# Side-chain replacements in an antibody Fv against a Dehalococcoidia amidohydrolase-related protein

The target is an amidohydrolase-related domain-containing protein from a Dehalococcoidia bacterium, possibly a single domain of it. The site combines a loop of mixed charge with neighboring helices bearing acidic and hydrophobic side chains.

Target sequence: MIIEWNAHMFSTDTKRYPFHDKATYIPKPESQSSHPLDEYIARMKKYEIDRAVLVHPEPYGDDHTLALDCVAERPDLFKTTALFYPKDPHAPDKLRTLVKSNQEAIVAFRFHAHEEQRTYLESFKTQMLRNCGKLQVISD

Starting Fv: VH: EVQLEESGPELVKPGASVKISCKASGYIDRRAVWNWLRQKPGQGLEWIGWVNKDELGYNEKFKDKATLTADTSSSIVYMHLSSLTSDDNAVYFCTRRDYRQNSDYWGEGTLLTVSS VL: DILMTQTPLSLPVSLGDQASISCRSSQSYRYLFGRNYYEWYLQKPGQSPTLLIYKASNRYSGVPDRFSGSGSGTDFTLKISRVEAEDLGVYYCFQDLEYKDTFGAGTKLEVK

This is the structural model for those sequences.
Amino acid sequence: MIIEWNAHMFSTDTKRYPFHDKATYIPKPESQSSHPLDEYIARMKKYEIDRAVLVHPEPYGDDHTLALDCVAERPDLFKTTALFYPKDPHAPDKLRTLVKSNQEAIVAFRFHAHEEQRTYLESFKTQMLRNCGKLQVISD
Amino acid sequence: EVQLEESGPELVKPGASVKISCKASGYIDRRAVWNWLRQKPGQGLEWIGWVNKDELGYNEKFKDKATLTADTSSSIVYMHLSSLTSDDNAVYFCTRRDYRQNSDYWGEGTLLTVSS
Amino acid sequence: DILMTQTPLSLPVSLGDQASISCRSSQSYRYLFGRNYYEWYLQKPGQSPTLLIYKASNRYSGVPDRFSGSGSGTDFTLKISRVEAEDLGVYYCFQDLEYKDTFGAGTKLEVK
Repeated sequence: MIIEWNAHMFSTDTKRYPFHDKATYIPKPESQSSHPLDEYIARMKKYEIDRAVLVHPEPYGDDHTLALDCVAERPDLFKTTALFYPKDPHAPDKLRTLVKSNQEAIVAFRFHAHEEQRTYLESFKTQMLRNCGKLQVISD
Repeated sequence: EVQLEESGPELVKPGASVKISCKASGYIDRRAVWNWLRQKPGQGLEWIGWVNKDELGYNEKFKDKATLTADTSSSIVYMHLSSLTSDDNAVYFCTRRDYRQNSDYWGEGTLLTVSS
Repeated sequence: DILMTQTPLSLPVSLGDQASISCRSSQSYRYLFGRNYYEWYLQKPGQSPTLLIYKASNRYSGVPDRFSGSGSGTDFTLKISRVEAEDLGVYYCFQDLEYKDTFGAGTKLEVK
């Protein structure tokens, strides 16, 4: 069984899946697809990958809509990471709501963090682990 | 709860232009999408276009009739309709959709009457 | 261009009956999760439309469980298990695409 942990999904549907204002880059047009999940599944078959963890891309920020739609389509193949902003005072509540509504879909979360945010990160990590004890925190 | 308040009814002459507004009460998520639609008397719904902070899209039928703009900082969207004829007699609705929470809100409609 | 064909256009019922409304899209787009772009609306007399079903089968908040949506590809169905007086009005299917949003012509649900 081969499990991949390096799958980014980008959609050309910027009405439903807009990029975040805080995005540090915009993916190249050739990295965006009208059917990114079907394209990735075809690659999984070609390279004999059985399951994958979608790494929620930074350009979407804390908007996980695309990644969650992908997992919901094929929960047998996919789970996803989540991303939050450590300076957002509502991030712990956002994680709680996200995990409650999407149990089993999210396996880890990460922050887009800067060094000055280390103390906040430890407090935030404590709140996040209280909300869901199986989630992993992934630093940049 | 979000409420959408459209500008009031319009009575105009053929060939005129009109600008209809739609204001949201409460917090606006920048990722929400505003739509404009119309409904002629006794007929179904027609989609005109959508707008958000960065982008917009038009139904090809309306691209020369309607111009959409948004002021997301003020939670207001506008639709400018040009070269009006009696074929444009309808109720015009604005809507707001948030795909993160799947919320959907509709204005009460703006009646447009084009008469000589 | 997409054409959304609703059948029937008029559906007379007795209260308590089951009702079934069909919608067919002229094209199947391979946008992410085709069914995610299908919705059902109800417009009661003198009111704005209200969302009933999103993503083909998910009931919108406050919608009674007697409403159900199903389908995939180009064929979608709305069912009402037991029609009540408050369900009367015009039902619209809707395909929510980025620049090709399209409504069906509507189905008027009315008492026999």

Numbering is sequential along each chain. Residues marked VH or VL belong to the binder, and all others to the target. The loop runs from Thr12 to Asp21, and the helices present Leu37, Asp38, Asp69, Cys70 and Glu73.

All structures, and all judgments of whether a replacement helps, hurts or leaves binding unchanged, are computed rather than measured. Each trial is compared with the parent, the best design up to that point.

## VH Y99R + VL F33L + VL L97Y

Combining VH Y99R (CDR-H3) with VL F33L (CDR-L1) and VL L97Y (CDR-L3) gives a design that ranks far lower than the starting Fv. In the parent, VH Tyr99 packs against Arg16, VL Phe33 covers Leu37, Asp69, Cys70 and Glu73, and VL Leu97 has no consistent contact. The variant cannot be placed reliably on the target. Repulsion between VH Arg99 and Arg16 is one possible cause.

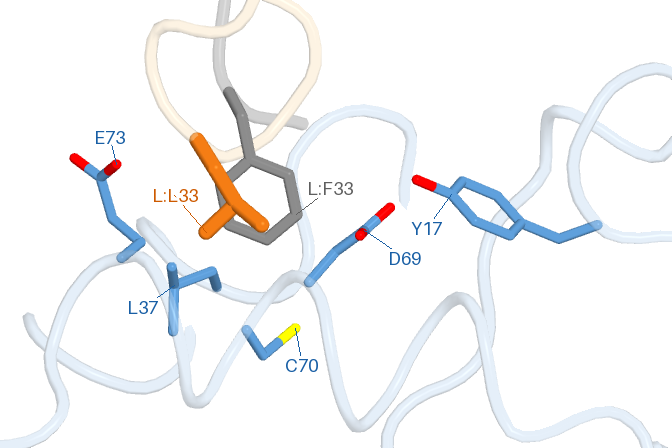
VL F33L near Leu37, Asp69, Cys70 and Glu73, with the old side chain gray, the new one orange and target residues blue. Here and below, any dashes link polar atoms that lie close in one sampled model; a bond that most other predictions lack is treated as absent in the text.

## VL F33L + VL N36R

With VL F33L + VL N36R, both in CDR-L1, the design ranks higher and becomes the parent. VL Leu33 keeps the packing on Leu37, Asp69 and Cys70 but no longer reaches Glu73. VL Arg36 retains the asparagine's backbone hydrogen bond to Arg16 and adds packing and a salt bridge with Asp69, plausibly a good match for this acidic helix. VL Leu32 also gains contact with Leu37. Evidently VL F33L need not be harmful.

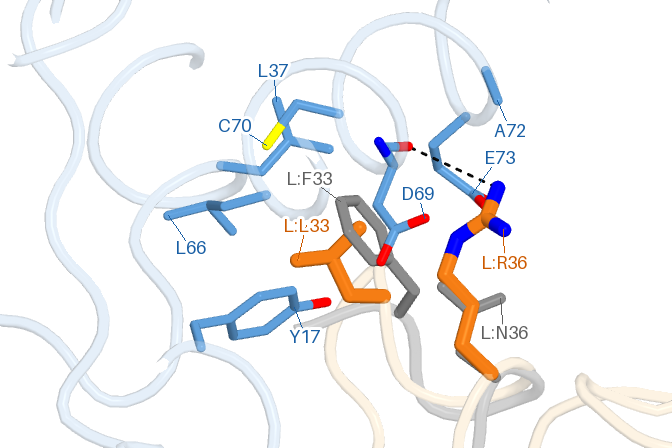
VL F33L + VL N36R beside Tyr17, Leu37, Asp69, Cys70 and Glu73.

## VL Y31S + VL E98Q + VL D101M

VL Y31S in CDR-L1, together with VL E98Q + VL D101M in CDR-L3, ranks higher, and all three are carried forward. VL Glu98 sits near the like-charged Asp13, whereas the neutral glutamine packs against it and hydrogen-bonds to Thr14. Relief of repulsion is a likely contribution. VL Asp96 and VL Leu97 also gain backbone hydrogen bonds to Arg16 and Lys15, respectively.

The gain comes despite losses. VL Ser31 only grazes His35 and Asp38, where the tyrosine packs, VL Met101 gives up the aspartate's salt bridge to Lys15, and VH Arg100 loses its bridge to Asp63.

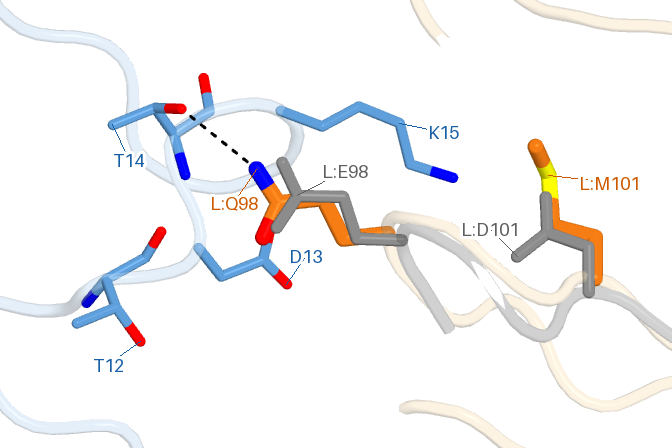
VL E98Q + VL D101M beside Thr12, Asp13, Thr14 and Lys15.

## VH D54S + VL L33F

The pair VH D54S + VL L33F ranks lower and is dropped. In CDR-H2, serine removes a negative charge near Asp21 but makes no consistent contact. The restored VL Phe33 spreads onto Tyr17, Leu66 and Glu73, while VL Tyr37 loses its hydrogen bond to Asp13. The larger ring may disturb the seating of CDR-L1, although its effect is not isolated.

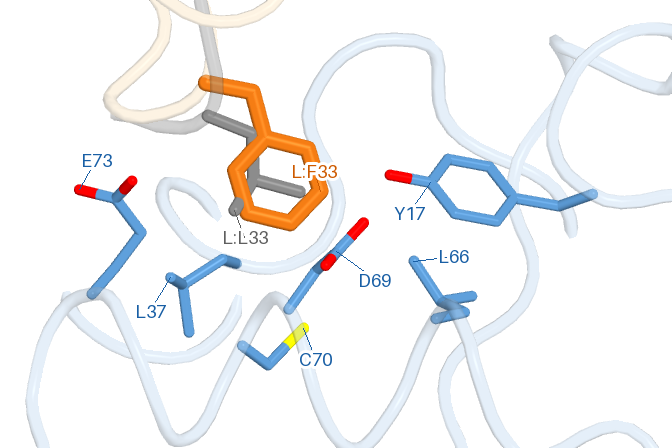
VL L33F among Tyr17, Leu37, Leu66, Asp69, Cys70 and Glu73.

## VH N52D + VL S31R

VH N52D (CDR-H2) + VL S31R ranks far lower, leaving the parent in place. VH Asn52 only brushes Thr14, and VL Ser31 lies lightly against Ser34, His35 and Asp38. The variant has no dependable binding geometry, and these slight contacts do not explain why.

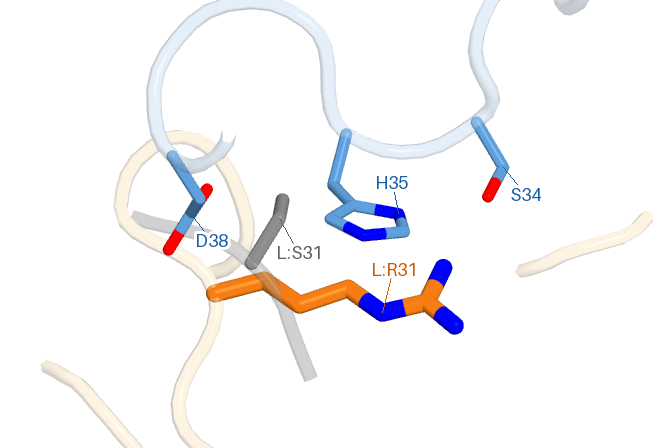
VL S31R next to Ser34, His35 and Asp38.

## VH R31K + VL Y37Q

Introducing VH R31K (CDR-H1) + VL Y37Q (CDR-L1) yields a design that ranks lower. VH Lys31 keeps the packing on Pro18 but loses the arginine's contact with Asp63 and salt bridge to Asp62, so charge alone seems insufficient. VL Gln37 still packs on Arg16 and now hydrogen-bonds to it, but the tyrosine's bond to Asp13 is gone. VL Leu32 picks up Glu73, while VL Arg36 stops packing on Asp69.

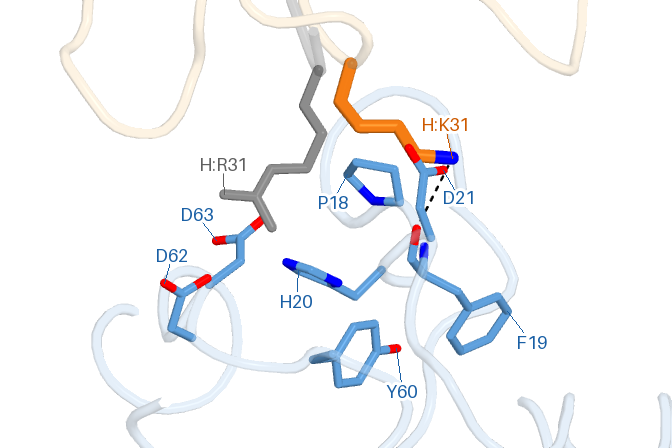
VH R31K near Pro18, His20, Asp62 and Asp63.

## VH E55L + VL D96N

The design carrying VH E55L (CDR-H2) + VL D96N (CDR-L3) ranks far lower. VH Leu55 rests on Thr14 but cannot make the glutamate's hydrogen bond. VL Asn96 offers only a hydrogen bond to Lys15, in place of salt bridges to Lys15 and Arg16 and a backbone bond to Arg16. Removing the countercharge for this basic pair is probably costly, and the returning bridge from VH Arg100 to Asp63 does not compensate.

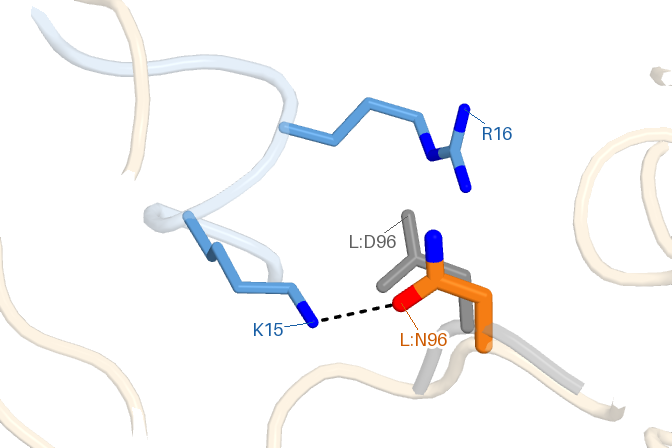
VL D96N facing Lys15 and Arg16.

## VH R31Q + VL S31H + VL D96E

Together, VH R31Q + VL S31H + VL D96E rank lower. VH Gln31 keeps Pro18 but loses Asp62 and Asp63, and VL His31 packs on His35. VL Glu96 preserves the aspartate's interactions, yet the surrounding network shifts, perhaps because it is longer. VH Asn35 gains a hydrogen bond to Lys15, and VL Tyr99 bonds to Thr14 and the Thr12 backbone. In exchange, VL Tyr37 and VL Gln98 lose their contacts with Asp13, and VL Leu97 its backbone bond to Lys15.

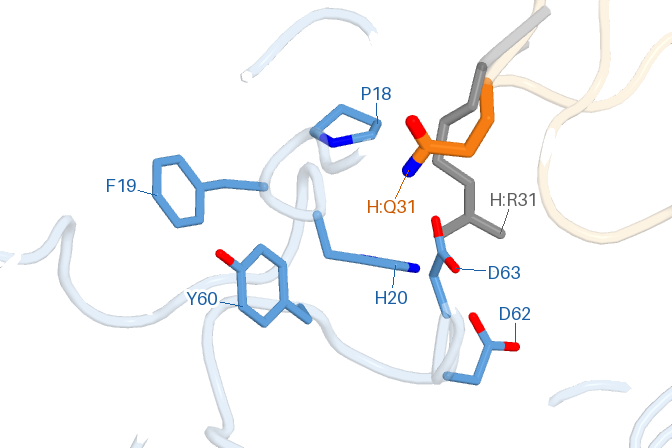
VH R31Q near Pro18, Phe19, Asp62 and Asp63.

## VH R31K + VH Y99S

VH R31K + VH Y99S ranks far lower. In the parent, VH Arg31 engages Pro18, Asp62 and Asp63, and VH Tyr99 lies against Lys15 and Arg16. The variant settles into no credible arrangement. Since the earlier design with VH R31K still docks, suspicion falls on the lost aromatic ring.

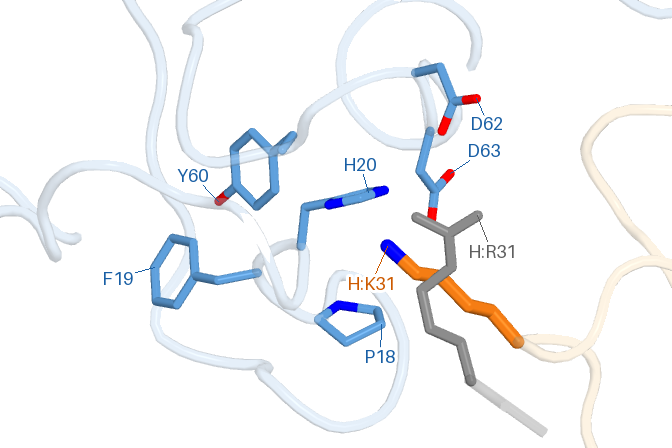
VH R31K with Pro18, Tyr60, Asp62 and Asp63.

## VH R30Y + VH R100T

Replacing arginines in CDR-H1 and CDR-H3, VH R30Y + VH R100T ranks lower. VH Tyr30 trades a salt bridge with Asp21 for packing on His20 and Asp21, while VH Thr100 still packs on Asp63. Reduced positive charge opposite these acidic residues may account for the drop.

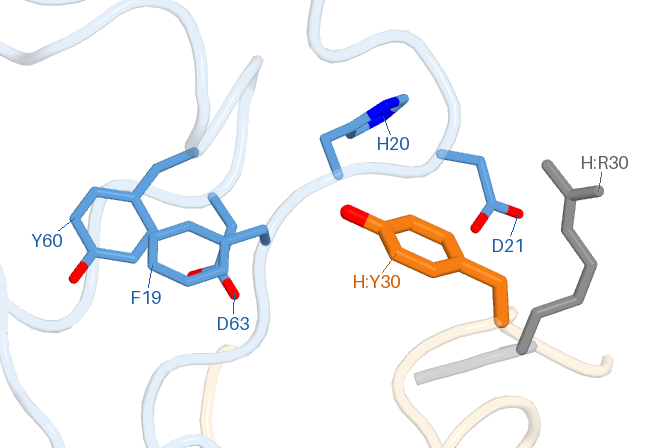
VH R30Y near Phe19, His20 and Asp21.

## VH R30P + VH Y99R

With VH R30P + VH Y99R, the Fv ranks far lower. Its position on the target is too uncertain to assign contacts. Proline cannot form the parent's salt bridge to Asp21 and restricts the backbone. Arginine again substitutes a positive charge for the ring that lies against Lys15 and Arg16.

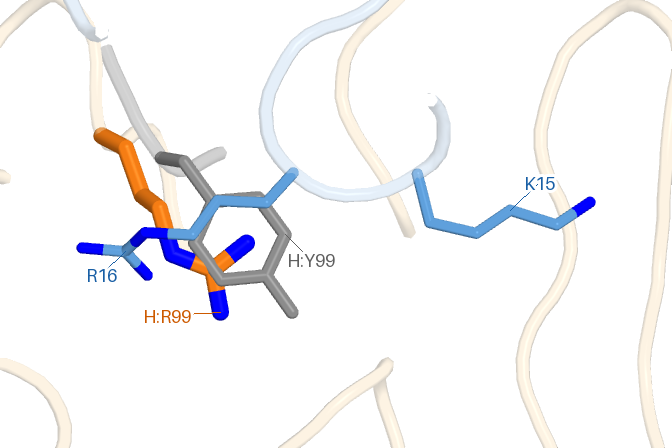
VH Y99R beside Lys15 and Arg16.

## VH K53V + VL S31M

The combination VH K53V (CDR-H2) + VL S31M ranks far lower. Valine loses the lysine's packing and salt bridge with Asp21, and VH Asp54 no longer lies near that residue. VL Met31 packs on His35, but the backbone bonds of VL Asp96 and VL Leu97 disappear. VH Arg100 gains bonds to Asp63 and the Arg16 backbone, and VL Leu33 reaches Glu73. The pattern suggests a shifted, less favorable hold on the target loop.

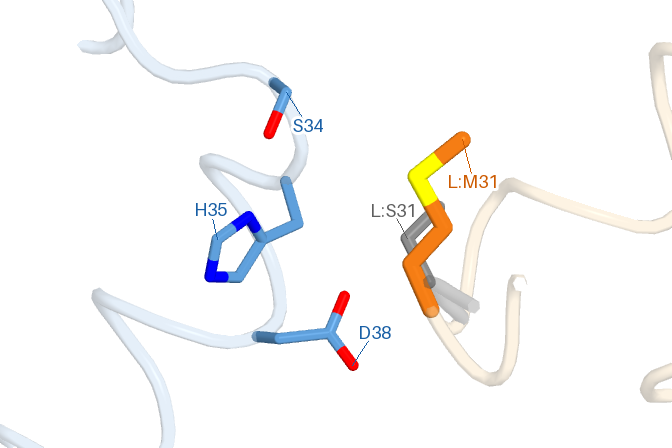
VL S31M next to Ser34, His35 and Asp38.

## VH E55P + VL S31D + VL L33V

VH E55P + VL S31D + VL L33V ranks far lower. No trustworthy complex emerges, and each replacement is a possible cause. Proline removes the side chain that bonds to Thr14, aspartate brings a like charge toward Asp38, and valine may be too short to cover Leu37, Asp69 and Cys70.

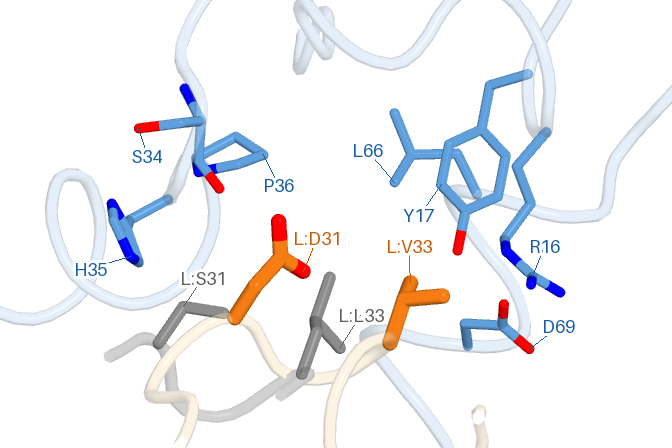
VL L33V + VL S31D near Tyr17, His35, Pro36, Leu66 and Asp69.

## VL R30P + VL M101S

After VL R30P (CDR-L1) + VL M101S, the design ranks higher and replaces the parent. VL Pro30 grazes His35 where the arginine grazes Asp38, and VL Ser101, like the methionine, hardly meets Lys15. VL Gln98 gains packing on Lys15, while VH Arg30 loses its bridge to Asp21. These contacts do not clearly explain the gain, though proline may stiffen CDR-L1 in a suitable shape.

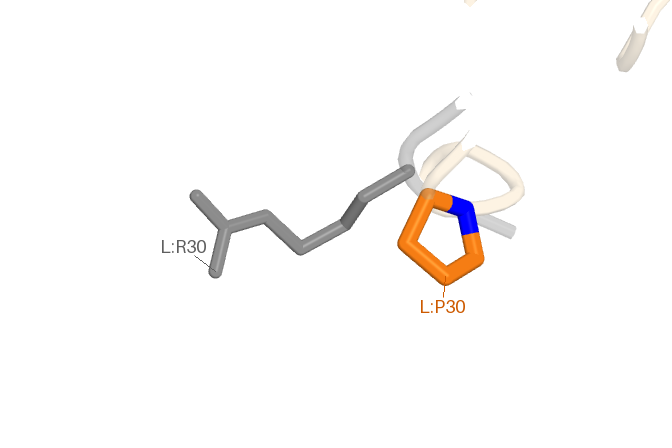
VL R30P, with no target residue close enough to be drawn.

## VH Y99I + VL D96V

Against the new parent, VH Y99I + VL D96V ranks far lower and is not kept. The variant lacks a well-defined binding mode. It removes both the ring packed on Lys15 and Arg16 and the carboxylate paired with them, probably leaving these charges without suitable partners.

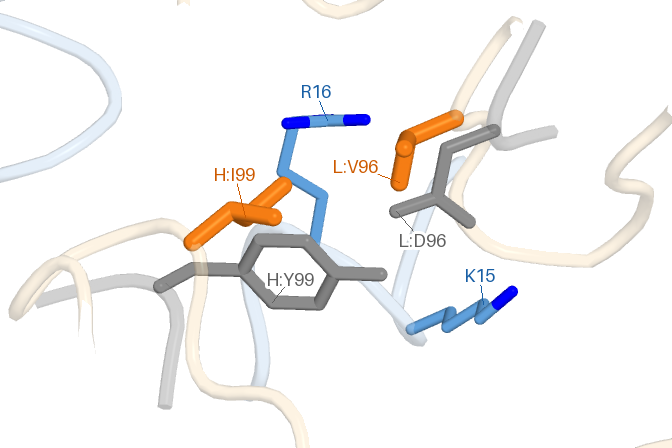
VH Y99I + VL D96V by Lys15 and Arg16, with the variant overlaid on the parent's pose.

## The final design and its site

The best design carries VL R30P + VL Y31S + VL F33L + VL N36R + VL E98Q + VL D101S, with VH unchanged. It ranks far higher than the starting Fv, and its interface is predicted with confidence.

Final Fv: VH: EVQLEESGPELVKPGASVKISCKASGYIDRRAVWNWLRQKPGQGLEWIGWVNKDELGYNEKFKDKATLTADTSSSIVYMHLSSLTSDDNAVYFCTRRDYRQNSDYWGEGTLLTVSS VL: DILMTQTPLSLPVSLGDQASISCRSSQSYPSLLGRRYYEWYLQKPGQSPTLLIYKASNRYSGVPDRFSGSGSGTDFTLKISRVEAEDLGVYYCFQDLQYKSTFGAGTKLEVK

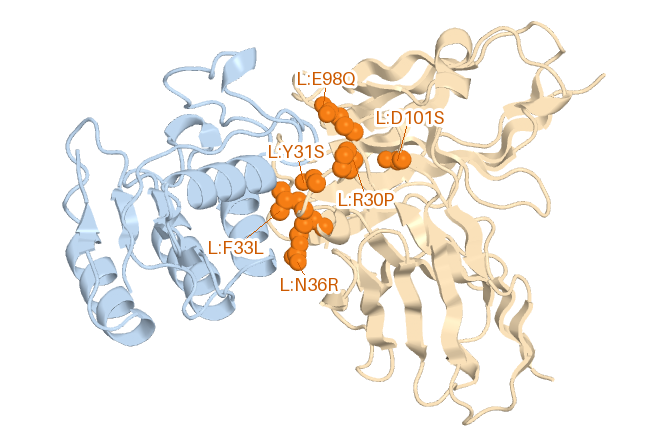
The whole final complex, with the target pale blue, the binder pale orange and side chains that differ from the start as orange spheres.

Because replacements always come in groups, preferences at individual positions are inferences. At Lys15 and Arg16, the predictions favor aspartate at VL 96 and tyrosine at VH 99, supported by packing from VH Val33 and VH Trp50. Every design replacing VL Asp96 or VH Tyr99 ranks lower. Along the rest of the loop, they favor hydrogen bonding from VL Tyr37 to Asp13 and from VH Glu55 and a neutral VL Gln98 to Thr14, with VH Lys53 opposite Asp21. Arginines at VH 30, 31 and 100 appear worth keeping, although their salt bridges are absent from the final model.

At the helices, the predictions favor leucines at VL 32 and 33 against Leu37, and a small VL Ser31, which finally packs on His35 and hydrogen-bonds to Asp38. Basic residues suit the acidic face, with VL Arg35 and VL Arg36 bridging to Glu73 and VL Lys55 to Asp69. The changes to avoid are added bulk or charge at VL 31, an acid at VL 98, and above all the loss of the ring or carboxylate that holds Lys15 and Arg16.